A tyrosine sets the character of this site: it offers a binder both an aromatic ring and a polar hydroxyl, with leucine and valine close by in the same helical region. Strands carrying isoleucine, methionine and glutamine complete the surface. The target is a homing endonuclease LAGLIDADG domain-containing protein from Chlorophyta, and the binder is a 67-residue minibinder. Every structure and outcome described here was computed, not measured in an experiment.

Target sequence: MNFQTRYQKILDQFDQVSPQITTKYKYFLAGFIEGEGSCCIFIKMRKNQSIRIDPEFNISQHRDGIVHLIACMNLFKTGNICFKTASRNTFVFKITNRTALQEKLIPYYKKYVLPYTCKHKKYSFQLFVSIINLLQQKVHLNPENFALKILPLVYQMNLHKGKSRKWS
Starting binder sequence: MKIKEIDEETSKGTLKEQKRNQAYAIIRLYVEGFGPNRKNEDLDLTKEESKELYKEFTKRLKKLMKQ

In silico complex, binder last:
């Protein structure tokens, strides 16, 4: 299913019209993304020592905020909106495709979000970009390179993430 | 995860196999101690258990880097 068909189904599902993304709206969404968006690296180790590493950008919102998630989907021309399984009224906008992260999310974030965010978020985002570049070079397929080259970056990216909410 | 089981697993085989298994152990320590634990509430670790896993993660990472 191509993006435009998926996007139209989302509009129909939530009874919304497609928003126009003006320059002012791009800057509003940059503030929204800075505050509510999350750049994450998920790592799972399956049986037989199979390793899965998945970069993701996501934003969770209550149903009342669905217009902002739809605006992000239109802005990036990628991603999807799903139910959050723990809640019936919470939705998540996700970008999980590595090429889409590189070509759509990252350029926008660098231009509109990074100039207005704090030092540790800038550093965390740069680590996110570096990790995605290493994954595209297949560095993670060798477990020694995964442990030596990728894990230190993932640890550093997450070191202070969310600490203003939990601990120092 | 048990330290004795990790030590047994990482001591088996050729030197190449030992390094590979050390790397897998480091990845597993990260996943169980820090990765999902910071973003995923499904992990059932105490604060003390997380600190011990971090110490083991760091120790083993340094050892692997020197080889």
């Amino acid at each position: 299913m191509n993006f435009q068909t998926r996007y139209q189904k989302i509009l129909d599902q939530f009874d919304q019209v497609s928003p126009q993304i003006t320059t002012k709206y791009k800057y509003f969404l940059a503030g929204f993304i800075e505050g509510e968006g999350s750049c994450c690296i998920f790592i799972k180790m399956r049986k037989n020592q199979s390793i899965r590493i998945d970069p993701e950008f996501n934003i969770s919102q209550h149903r009342d905020g669905i217009v902002h998630l739809i605006a992000c989907m239109n802005l990036f021309k990628t991603g999807n909106i799903c139910f959050k399984t723990a809640s019936r009224n919470t939705f998540v906008f996700k970008i999980t495709n590595r090429t889409a992260l590189q070509e759509k999310l990252i350029p926008y974030y660098k231009k509109y979000v990074l100039p207005y965010t704090c030092k540790h978020k800038k550093y965390s985002f740069q680590l996110f970009v570096s990790i995605i570049n290493l994954l595209q070079q297949k560095v993670h397929l060798n477990p020694e390179n995964f442990a030596l080259k990728i894990l230190p970056l993932v640890y550093q990216m997450n070191l202070h993430k969310g600490k203003s909410r939990k601990w120092s | 995860m048990k330290i004795k089981e990790i030590d047994e697993e990482t001591s088996k085989g050729t030197l190449k196999e030992q390094k590979r298994n050390q790397a897998y152990a480091i990845i597993r320590l990260y996943v169980e101690g820090f990765g999902p634990n910071r973003k995923n509430e499904d992990l059932d670790l105490t604060k003390e258990e997380s600190k011990e896993l971090y110490k083991e993660f760091t120790k083993r990472l340094k050892k692997l880097m020197k080889q």

The tyrosine is target Y155. In the starting model, binder helix 2 supplied most of the interface. Its Y24 and I27 lay against target M45, I51 and P143, while Y30 met target I43, L151, V154 and Y155. Helix 3 added Y54, hydrogen-bonded to Y155, and F57, against L151. This design was the first baseline.

Variant 1: Y24->Q, I27->A, R28->E

These mutations fell in the middle of binder helix 2. Y24 had packed against target M45, Q49, I51 and P143; I27 against M45, I51, P143, F146 and L151; and R28 against M45. The variant scored far below the baseline, which was kept. The model gave no reliable placement, so new contacts could not be read. Trading a large apolar side chain for alanine at 27 probably left the hydrophobic surface poorly covered.

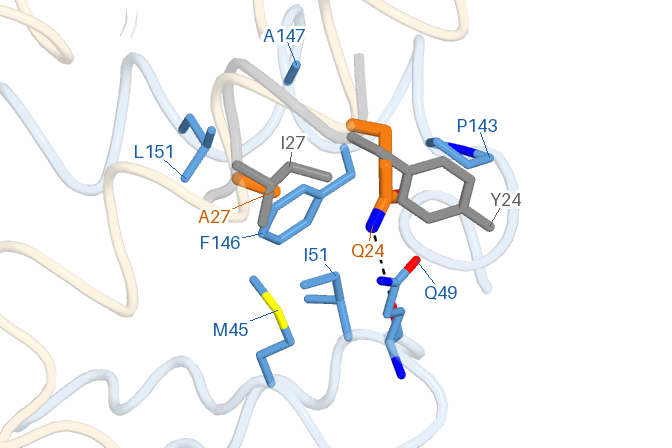
Binder mutations Y24->Q and I27->A near target M45, I51, P143 and F146, with old side chains gray, new ones orange and target residues blue. In every panel, a dashed line is a polar contact in that particular model; the text counts only contacts that most of the models share.

Variant 2: K16->R, R38->E

K16, in helix 2, had only grazed target E144, and R38, in the loop after it, had only grazed K166. The variant was expected to be a much weaker binder, and the baseline stayed. Its pose could not be trusted. The earlier contacts were too slight to explain so large a drop, particularly as K16->R preserved the positive charge.

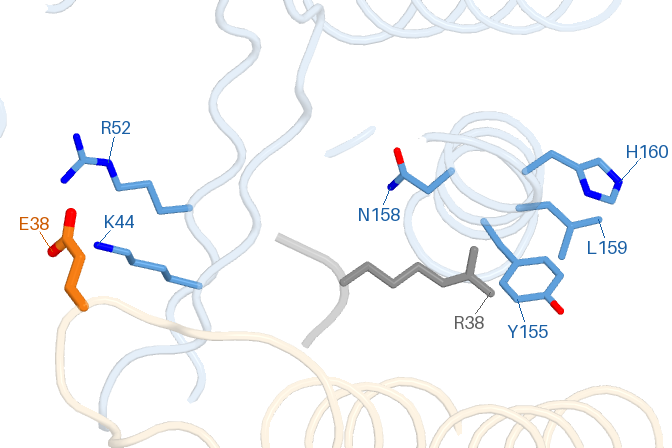
Binder mutation R38->E, with the variant laid onto the earlier design's pose, near target K44, R52, Y155 and N158.

Variant 3: S11->K, Y30->F

S11, in helix 1, had no steady contact with the target. Y30, in helix 2, packed on target I43, L151, V154 and Y155. The variant came out ahead in the prediction and became the baseline. F30 kept all four neighbors, K11 still touched nothing steadily, and a shift in pose brought binder L61 against target A147. Losing a hydroxyl from a largely apolar pocket may have helped, though the paired mutation leaves the credit open.

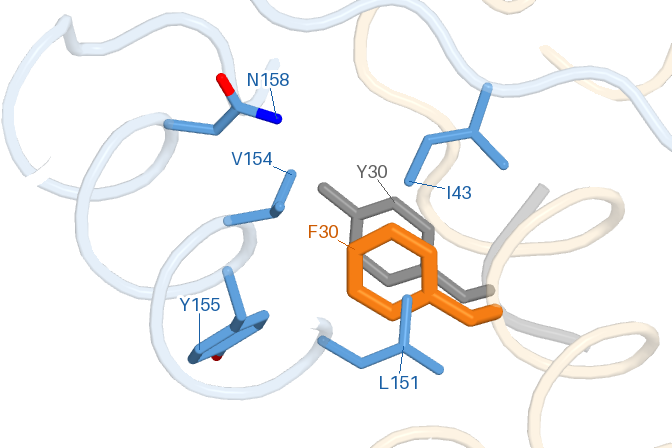
Binder mutation Y30->F beside target I43, L151, V154 and Y155.

Variant 4: A23->F, F34->I, L43->K

A23 packed on target P143 and E144 from helix 2. Further along, F34 packed on W167, and loop residue L43 brushed K166. The combination was computed to be unfavorable, so the baseline held. F23 still met P143 and E144, but I34 only grazed Y155 and K43 made no steady contact. The pose moved, and binder I26 and L64 lost A147 and L148. The larger ring at 23 may have been hard to accommodate without that shift.

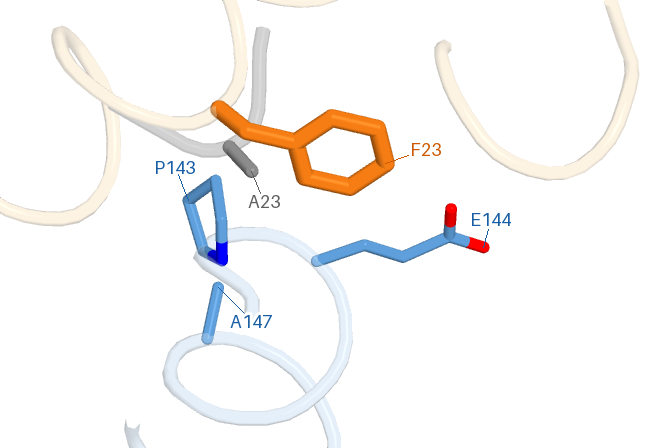
Binder mutation A23->F near target P143, E144 and A147.

Variant 5: R20->Y, F57->N

R20, in helix 2, lightly touched target P143 and E144, while F57, in helix 3, packed on L151. With both replaced, the variant fell far behind in the prediction and was not carried forward. No dependable pose emerged. Polar asparagine is a poor substitute for phenylalanine against leucine, a likely part of the problem, but R20->Y was not tested separately.

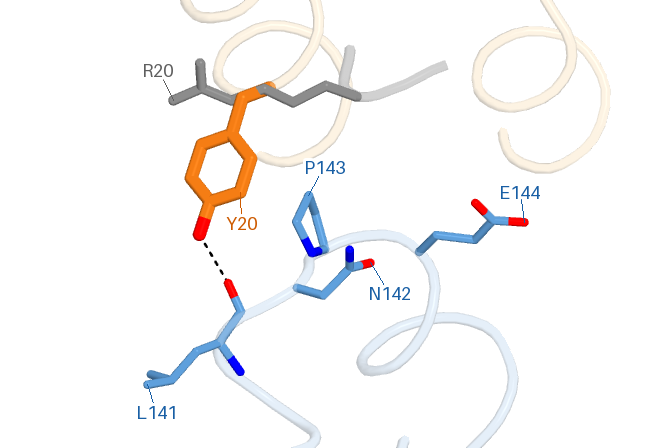
Binder mutation R20->Y near target L141, N142, P143 and E144.

Variant 6: G35->Q, D42->G

Both positions lay in the loop between helices 2 and 3, and both residues had merely skimmed target K166. This variant scored above the baseline and replaced it. After a shift in pose, the Q35 side chain hydrogen-bonded to the backbone of target I43 and packed on that residue; G42 had no steady contact. Glutamine's polar side chain, absent in glycine, plausibly contributed, although D42->G changed at the same time.

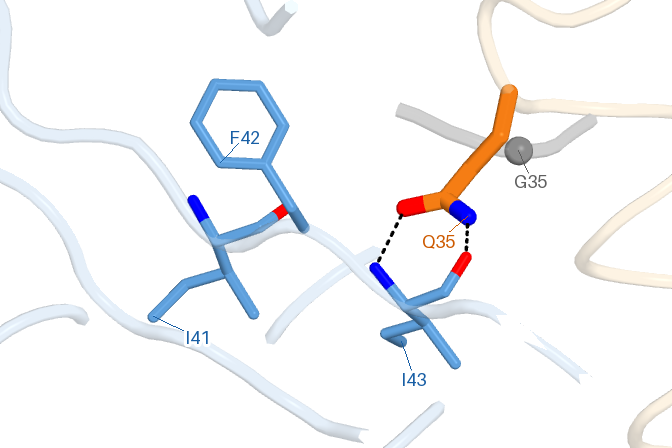
Binder mutation G35->Q near target I41, F42 and I43.

Variant 7: Y24->F, D44->V

Y24 again packed on target M45, Q49, I51 and P143; D44, in the loop, had no steady contact. The variant was expected to be a far weaker binder, leaving the baseline in place. Neither new side chain could be positioned with confidence. Since F24 retained the ring but lost the hydroxyl, some polarity may matter near Q49, though D44->V clouds the comparison.

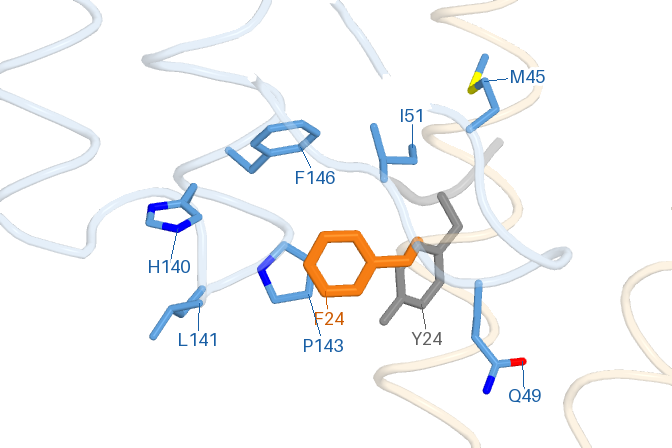
Binder mutation Y24->F near target M45, Q49, I51 and P143.

Variant 8: K16->R, F34->H, L61->M

K16 grazed target E144, F34 packed on Y155, and L61, in helix 3, packed on A147 and L148. Together the mutations were computed to be strongly unfavorable, and the baseline was retained. H34 still met Y155, but M61 kept only A147 and R16 had no steady contact. The pose shifted, with binder K19 leaving E144 and Y24 leaving M45 and Q49. This spread of lost contacts is consistent with the drop, but does not single out one mutation.

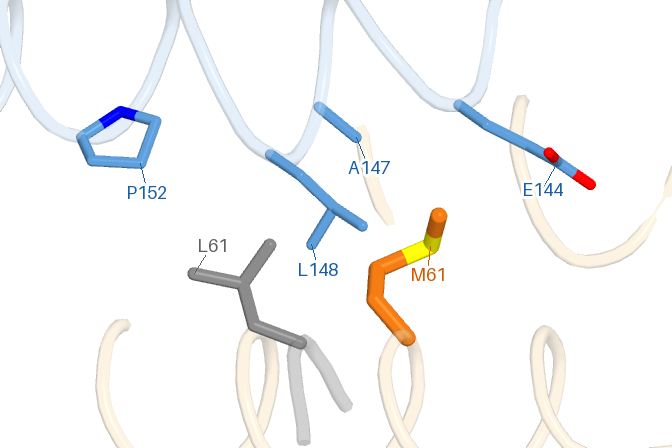
Binder mutation L61->M near target E144, A147 and L148.

Variant 9: Q22->M, I27->V, V31->I

All three positions were in helix 2. Q22 made no steady contact; I27 packed on target M45, I51, P143, F146 and L151; V31 packed on I43. The prediction put this variant ahead, and it became the baseline. V27 kept M45, I51 and F146, while I31 reached I43, K44 and M45. M22 remained without a steady contact. In the shifted pose, the R20 backbone hydrogen-bonded to E144, K62 met L148 and M65 met E144. Y54, F57 and L61 lost their contacts with Y155, L151 and A147, respectively. The larger apolar side chain at 31 may have helped, but the three effects were not separated.

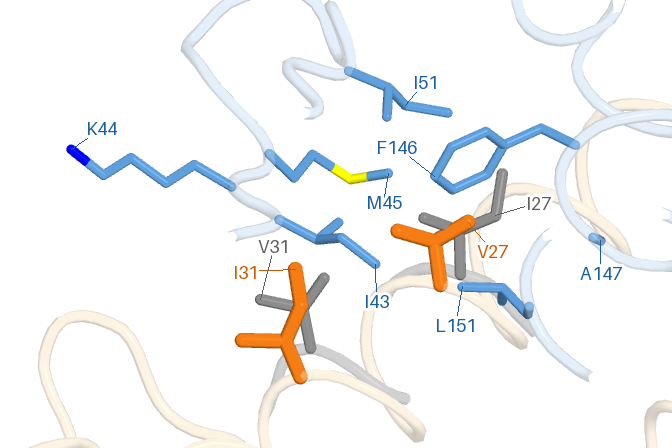
Binder mutations I27->V and V31->I near target I43, M45, I51 and F146.

Variant 10: I26->Y, F30->Y

I26 packed on target A147, and F30 on I43, L151, V154 and Y155. The double mutation scored far below the baseline, which did not change. Yet Y26 added L151 to its contacts, and Y30 kept its four neighbors while gaining a hydrogen bond to N158. Binder V27, P36 and Y54 also picked up contacts with L151, N158 and Y155. The contacts do not explain the result.

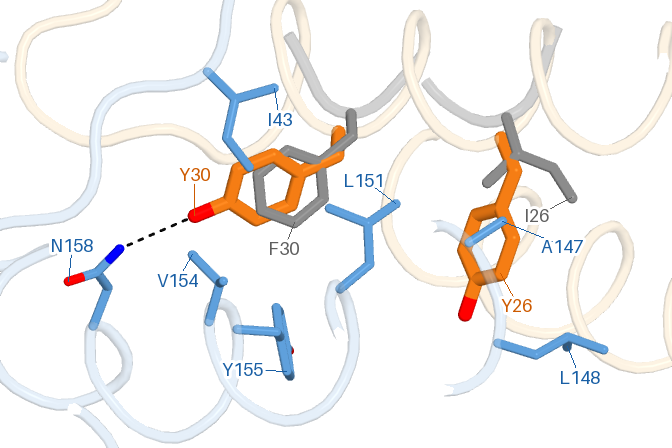
Binder mutations I26->Y and F30->Y near target A147, L151, Y155 and N158.

Variant 11: R20->L, Y54->N, L61->I

The R20 backbone was hydrogen-bonded to target E144, Y54 skimmed L151 and P152, and L61 packed on E144 and L148. The variant fell well behind in the prediction, so the baseline continued. L20 packed on P143 instead, N54 hydrogen-bonded to Y155, and I61 only lightly touched A147 and L148. With the pose shifted, binder R28, K62 and M65 lost M45, L148 and E144. Those losses probably outweighed the new polar contact.

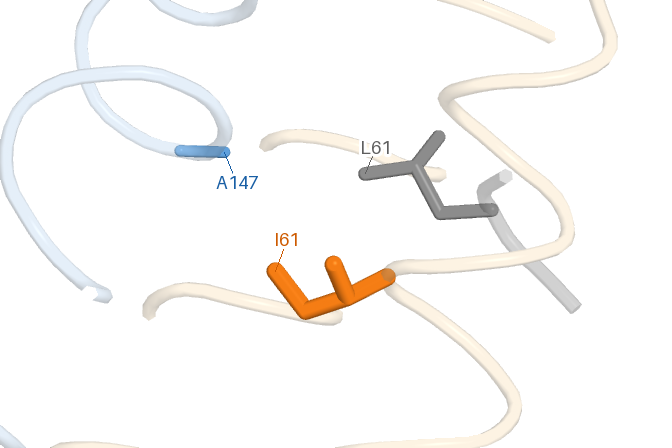
Binder mutation L61->I near target A147, with the old binder laid onto the new pose.

Variant 12: K19->L, F30->L, L61->S

K19 packed on target E144; F30 on I43, L151, V154 and Y155; and L61 on E144 and L148. This set was expected to yield a much weaker binder and was set aside. The new side chains had no trustworthy placement. Small, polar serine suits the apolar side of L148 poorly, one possible contributor among three.

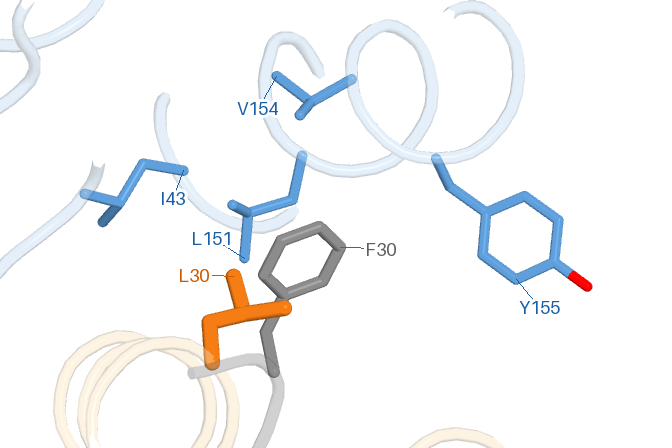
Binder mutation F30->L, with the variant laid onto the earlier design's pose, near target I43, L151, V154 and Y155.

Variant 13: Y54->K, L61->F

Both positions were in helix 3, where Y54 grazed target L151 and P152 and L61 packed on E144 and L148. The pair was computed to be highly unfavorable; the baseline stood. F61 kept both neighbors and added A147, whereas K54 had no steady contact. Binder I26 and R28 also lost A147 and M45. Replacing aromatic Y54 with charged lysine may have hurt, but the contacts do not settle the cause.

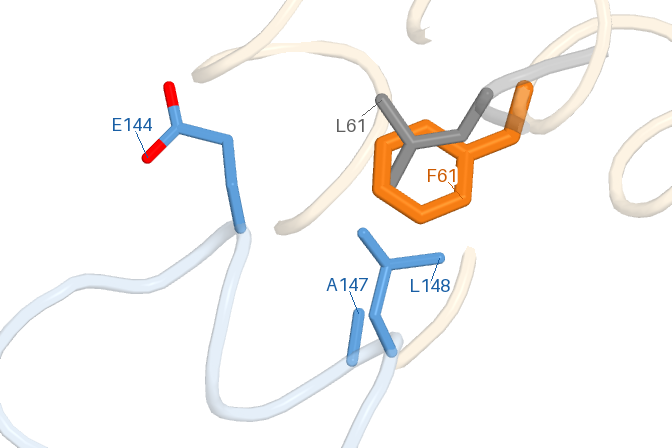
Binder mutation L61->F near target E144, A147 and L148.

Variant 14: K19->I, R28->A, F34->I

K19 packed on target E144, R28 on M45 and F34 on Y155. The variant scored below the baseline and was not adopted. I19 and I34 kept their neighbors, but A28 barely reached M45. Binder P36 gained N158, while R20 lost its backbone hydrogen bond to E144 and Y24 lost M45. Removing the positive charge opposite E144 is one plausible cost.

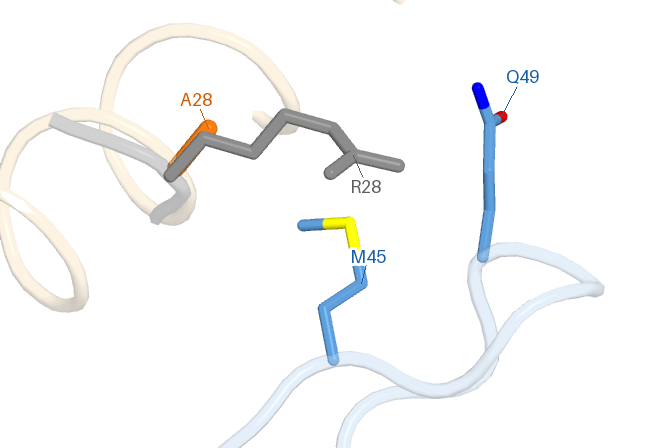
Binder mutation R28->A near target M45 and Q49.

Variant 15: R28->W, I31->D

R28 packed on target M45, while I31 packed on I43, K44 and M45. The prediction placed the variant behind, and the baseline remained. W28 made no steady contact. The D31 side chain hydrogen-bonded to the M45 backbone, but binder F30 lost I43. An acidic group probably could not replace the apolar packing of isoleucine here.

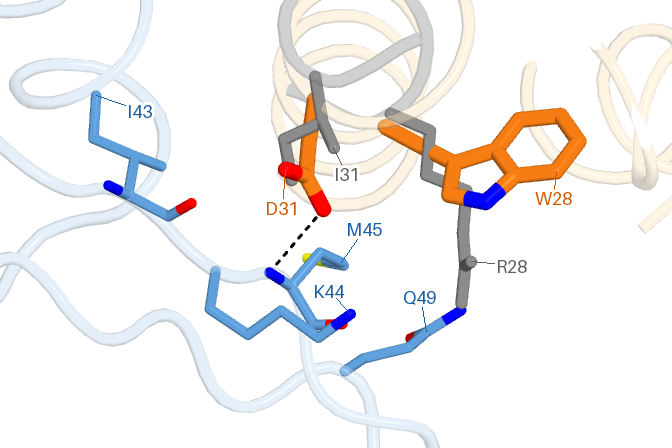
Binder mutations R28->W and I31->D near target I43, K44, M45 and Q49.

Variant 16: F30->L, F34->I

F30 packed on target I43, L151, V154 and Y155, and F34 packed on Y155. The variant was predicted to be level with the baseline, which was kept. L30 retained L151 and Y155, and I34 retained Y155. Binder R20, V27 and Y54 gained P143, L151 and Y155, while V27 lost I51 and Q35 lost both contacts with I43. These gains and losses may have offset one another, since all the new side chains stayed apolar.

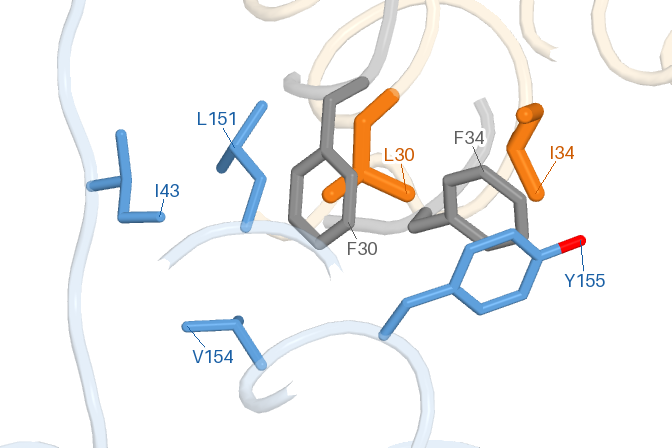
Binder mutations F30->L and F34->I near target I43, L151, V154 and Y155.

Variant 17: A23->G, V27->M

A23 packed on target P143 and E144; V27 packed on M45, I51 and F146. The outcome was essentially unchanged, and the baseline was not replaced. G23 only grazed P143, E144 and A147, but M27 met I51, P143, F146 and L151. R20 gained P143 while losing its backbone hydrogen bond to E144; K19 lost E144, and Y24 lost M45. The longer apolar side chain at 27 may have compensated for contacts lost elsewhere.

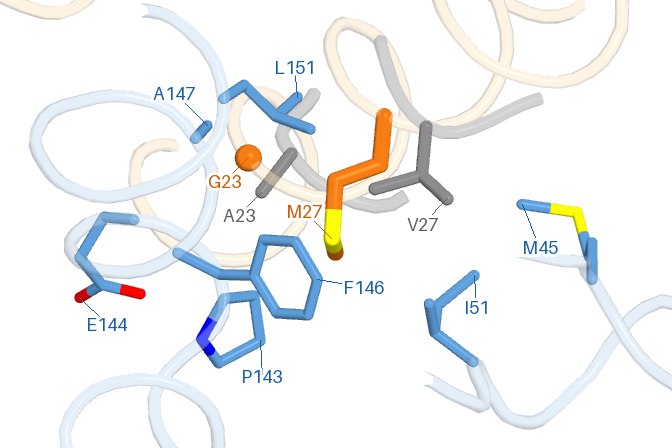
Binder mutations A23->G and V27->M near target P143, E144, F146 and L151.

Variant 18: K19->E, F30->Q

K19 packed on target E144, and F30 on I43, L151, V154 and Y155. Together the mutations scored far below the baseline, which stayed. The model did not settle on a credible pose. Placing a negative charge near E144 would be expected to cause repulsion, while polar Q30 also replaced an aromatic ring, so the blame cannot be divided.

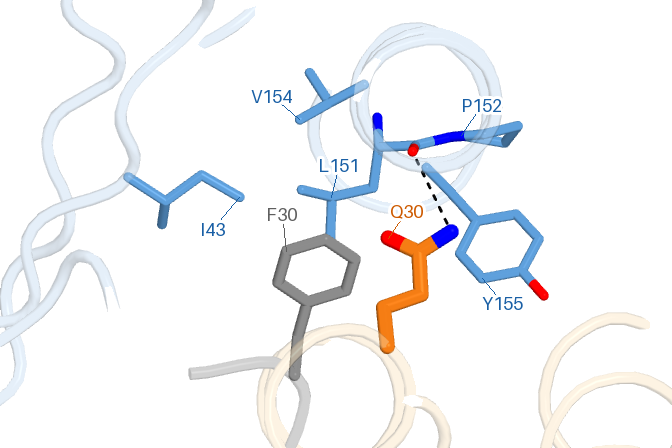
Binder mutation F30->Q near target I43, L151, V154 and Y155.

Variant 19: K19->E, R28->K

K19 packed on target E144, and R28 on M45. The variant was expected to be a far weaker binder, and the baseline was left as it was. Again, the new side chains could not be placed reliably. R28->K preserved positive charge, so the reversal beside E144 is the more obvious suspect, though not an isolated one.

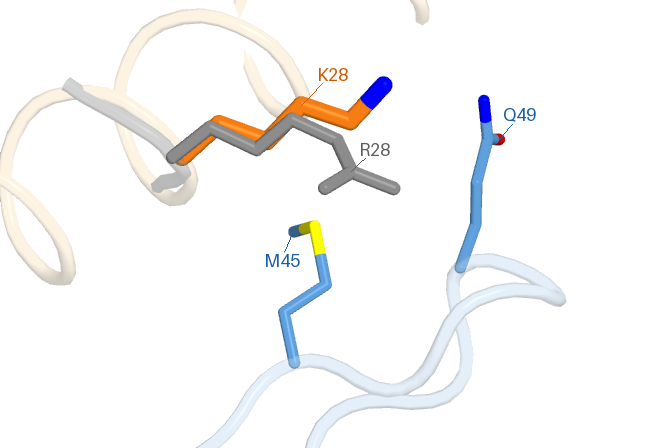
Binder mutation R28->K near target M45 and Q49.

What this target wants from a binder

The best design overall was variant 9, which also carried the mutations from variants 3 and 6. It was predicted to be a far stronger binder than the starting design.

Final binder sequence: MKIKEIDEETKKGTLKEQKRNMAYAIVRLFIEGFQPNRKNEGLDLTKEESKELYKEFTKRLKKLMKQ

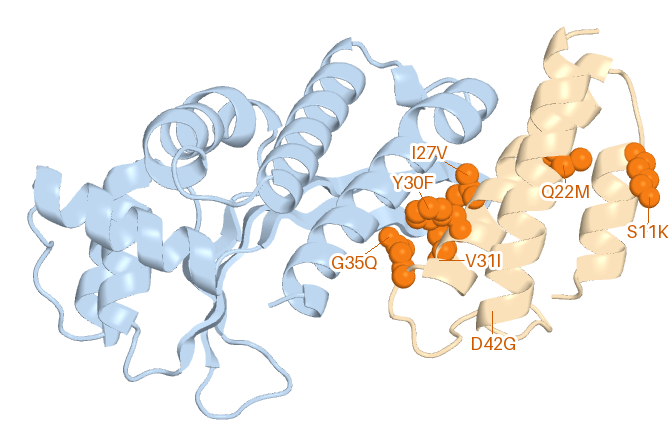
The whole final complex, with the target pale blue, the binder pale orange and the side chains that differ from the start shown as orange spheres.

The predictions favor a helix 2 with an apolar face. Position 27 suits a medium-sized apolar residue: valine was in the best design and methionine held level, while alanine appeared in a failed combination. At 31, isoleucine is favored over aspartate. Position 30 favors phenylalanine against I43, L151, V154 and Y155; leucine held level in one pairing but not in a triple mutation, and glutamine appeared only in a poor one.

Y24 is best kept, since neither glutamine nor phenylalanine succeeded, though both came with other changes. Small residues suit 23, where alanine and glycine fared better than phenylalanine. Near E144, lysine at 19 is the safer choice: leucine, isoleucine and glutamate all appeared in weaker combinations. Its contact is not clearly essential, however, because variant 17 lost it without falling behind.

R28 and L61 also merit caution, as every combination replacing either one scored lower. In the loop, Q35 offers a promising polar contact with the I43 backbone, though its benefit was not isolated. Above all, the predictions advise against negative charge near E144 and against trading helix 2's apolar packing for a lone hydrogen bond. A longer list of contacts was not, by itself, a reliable sign of a better design.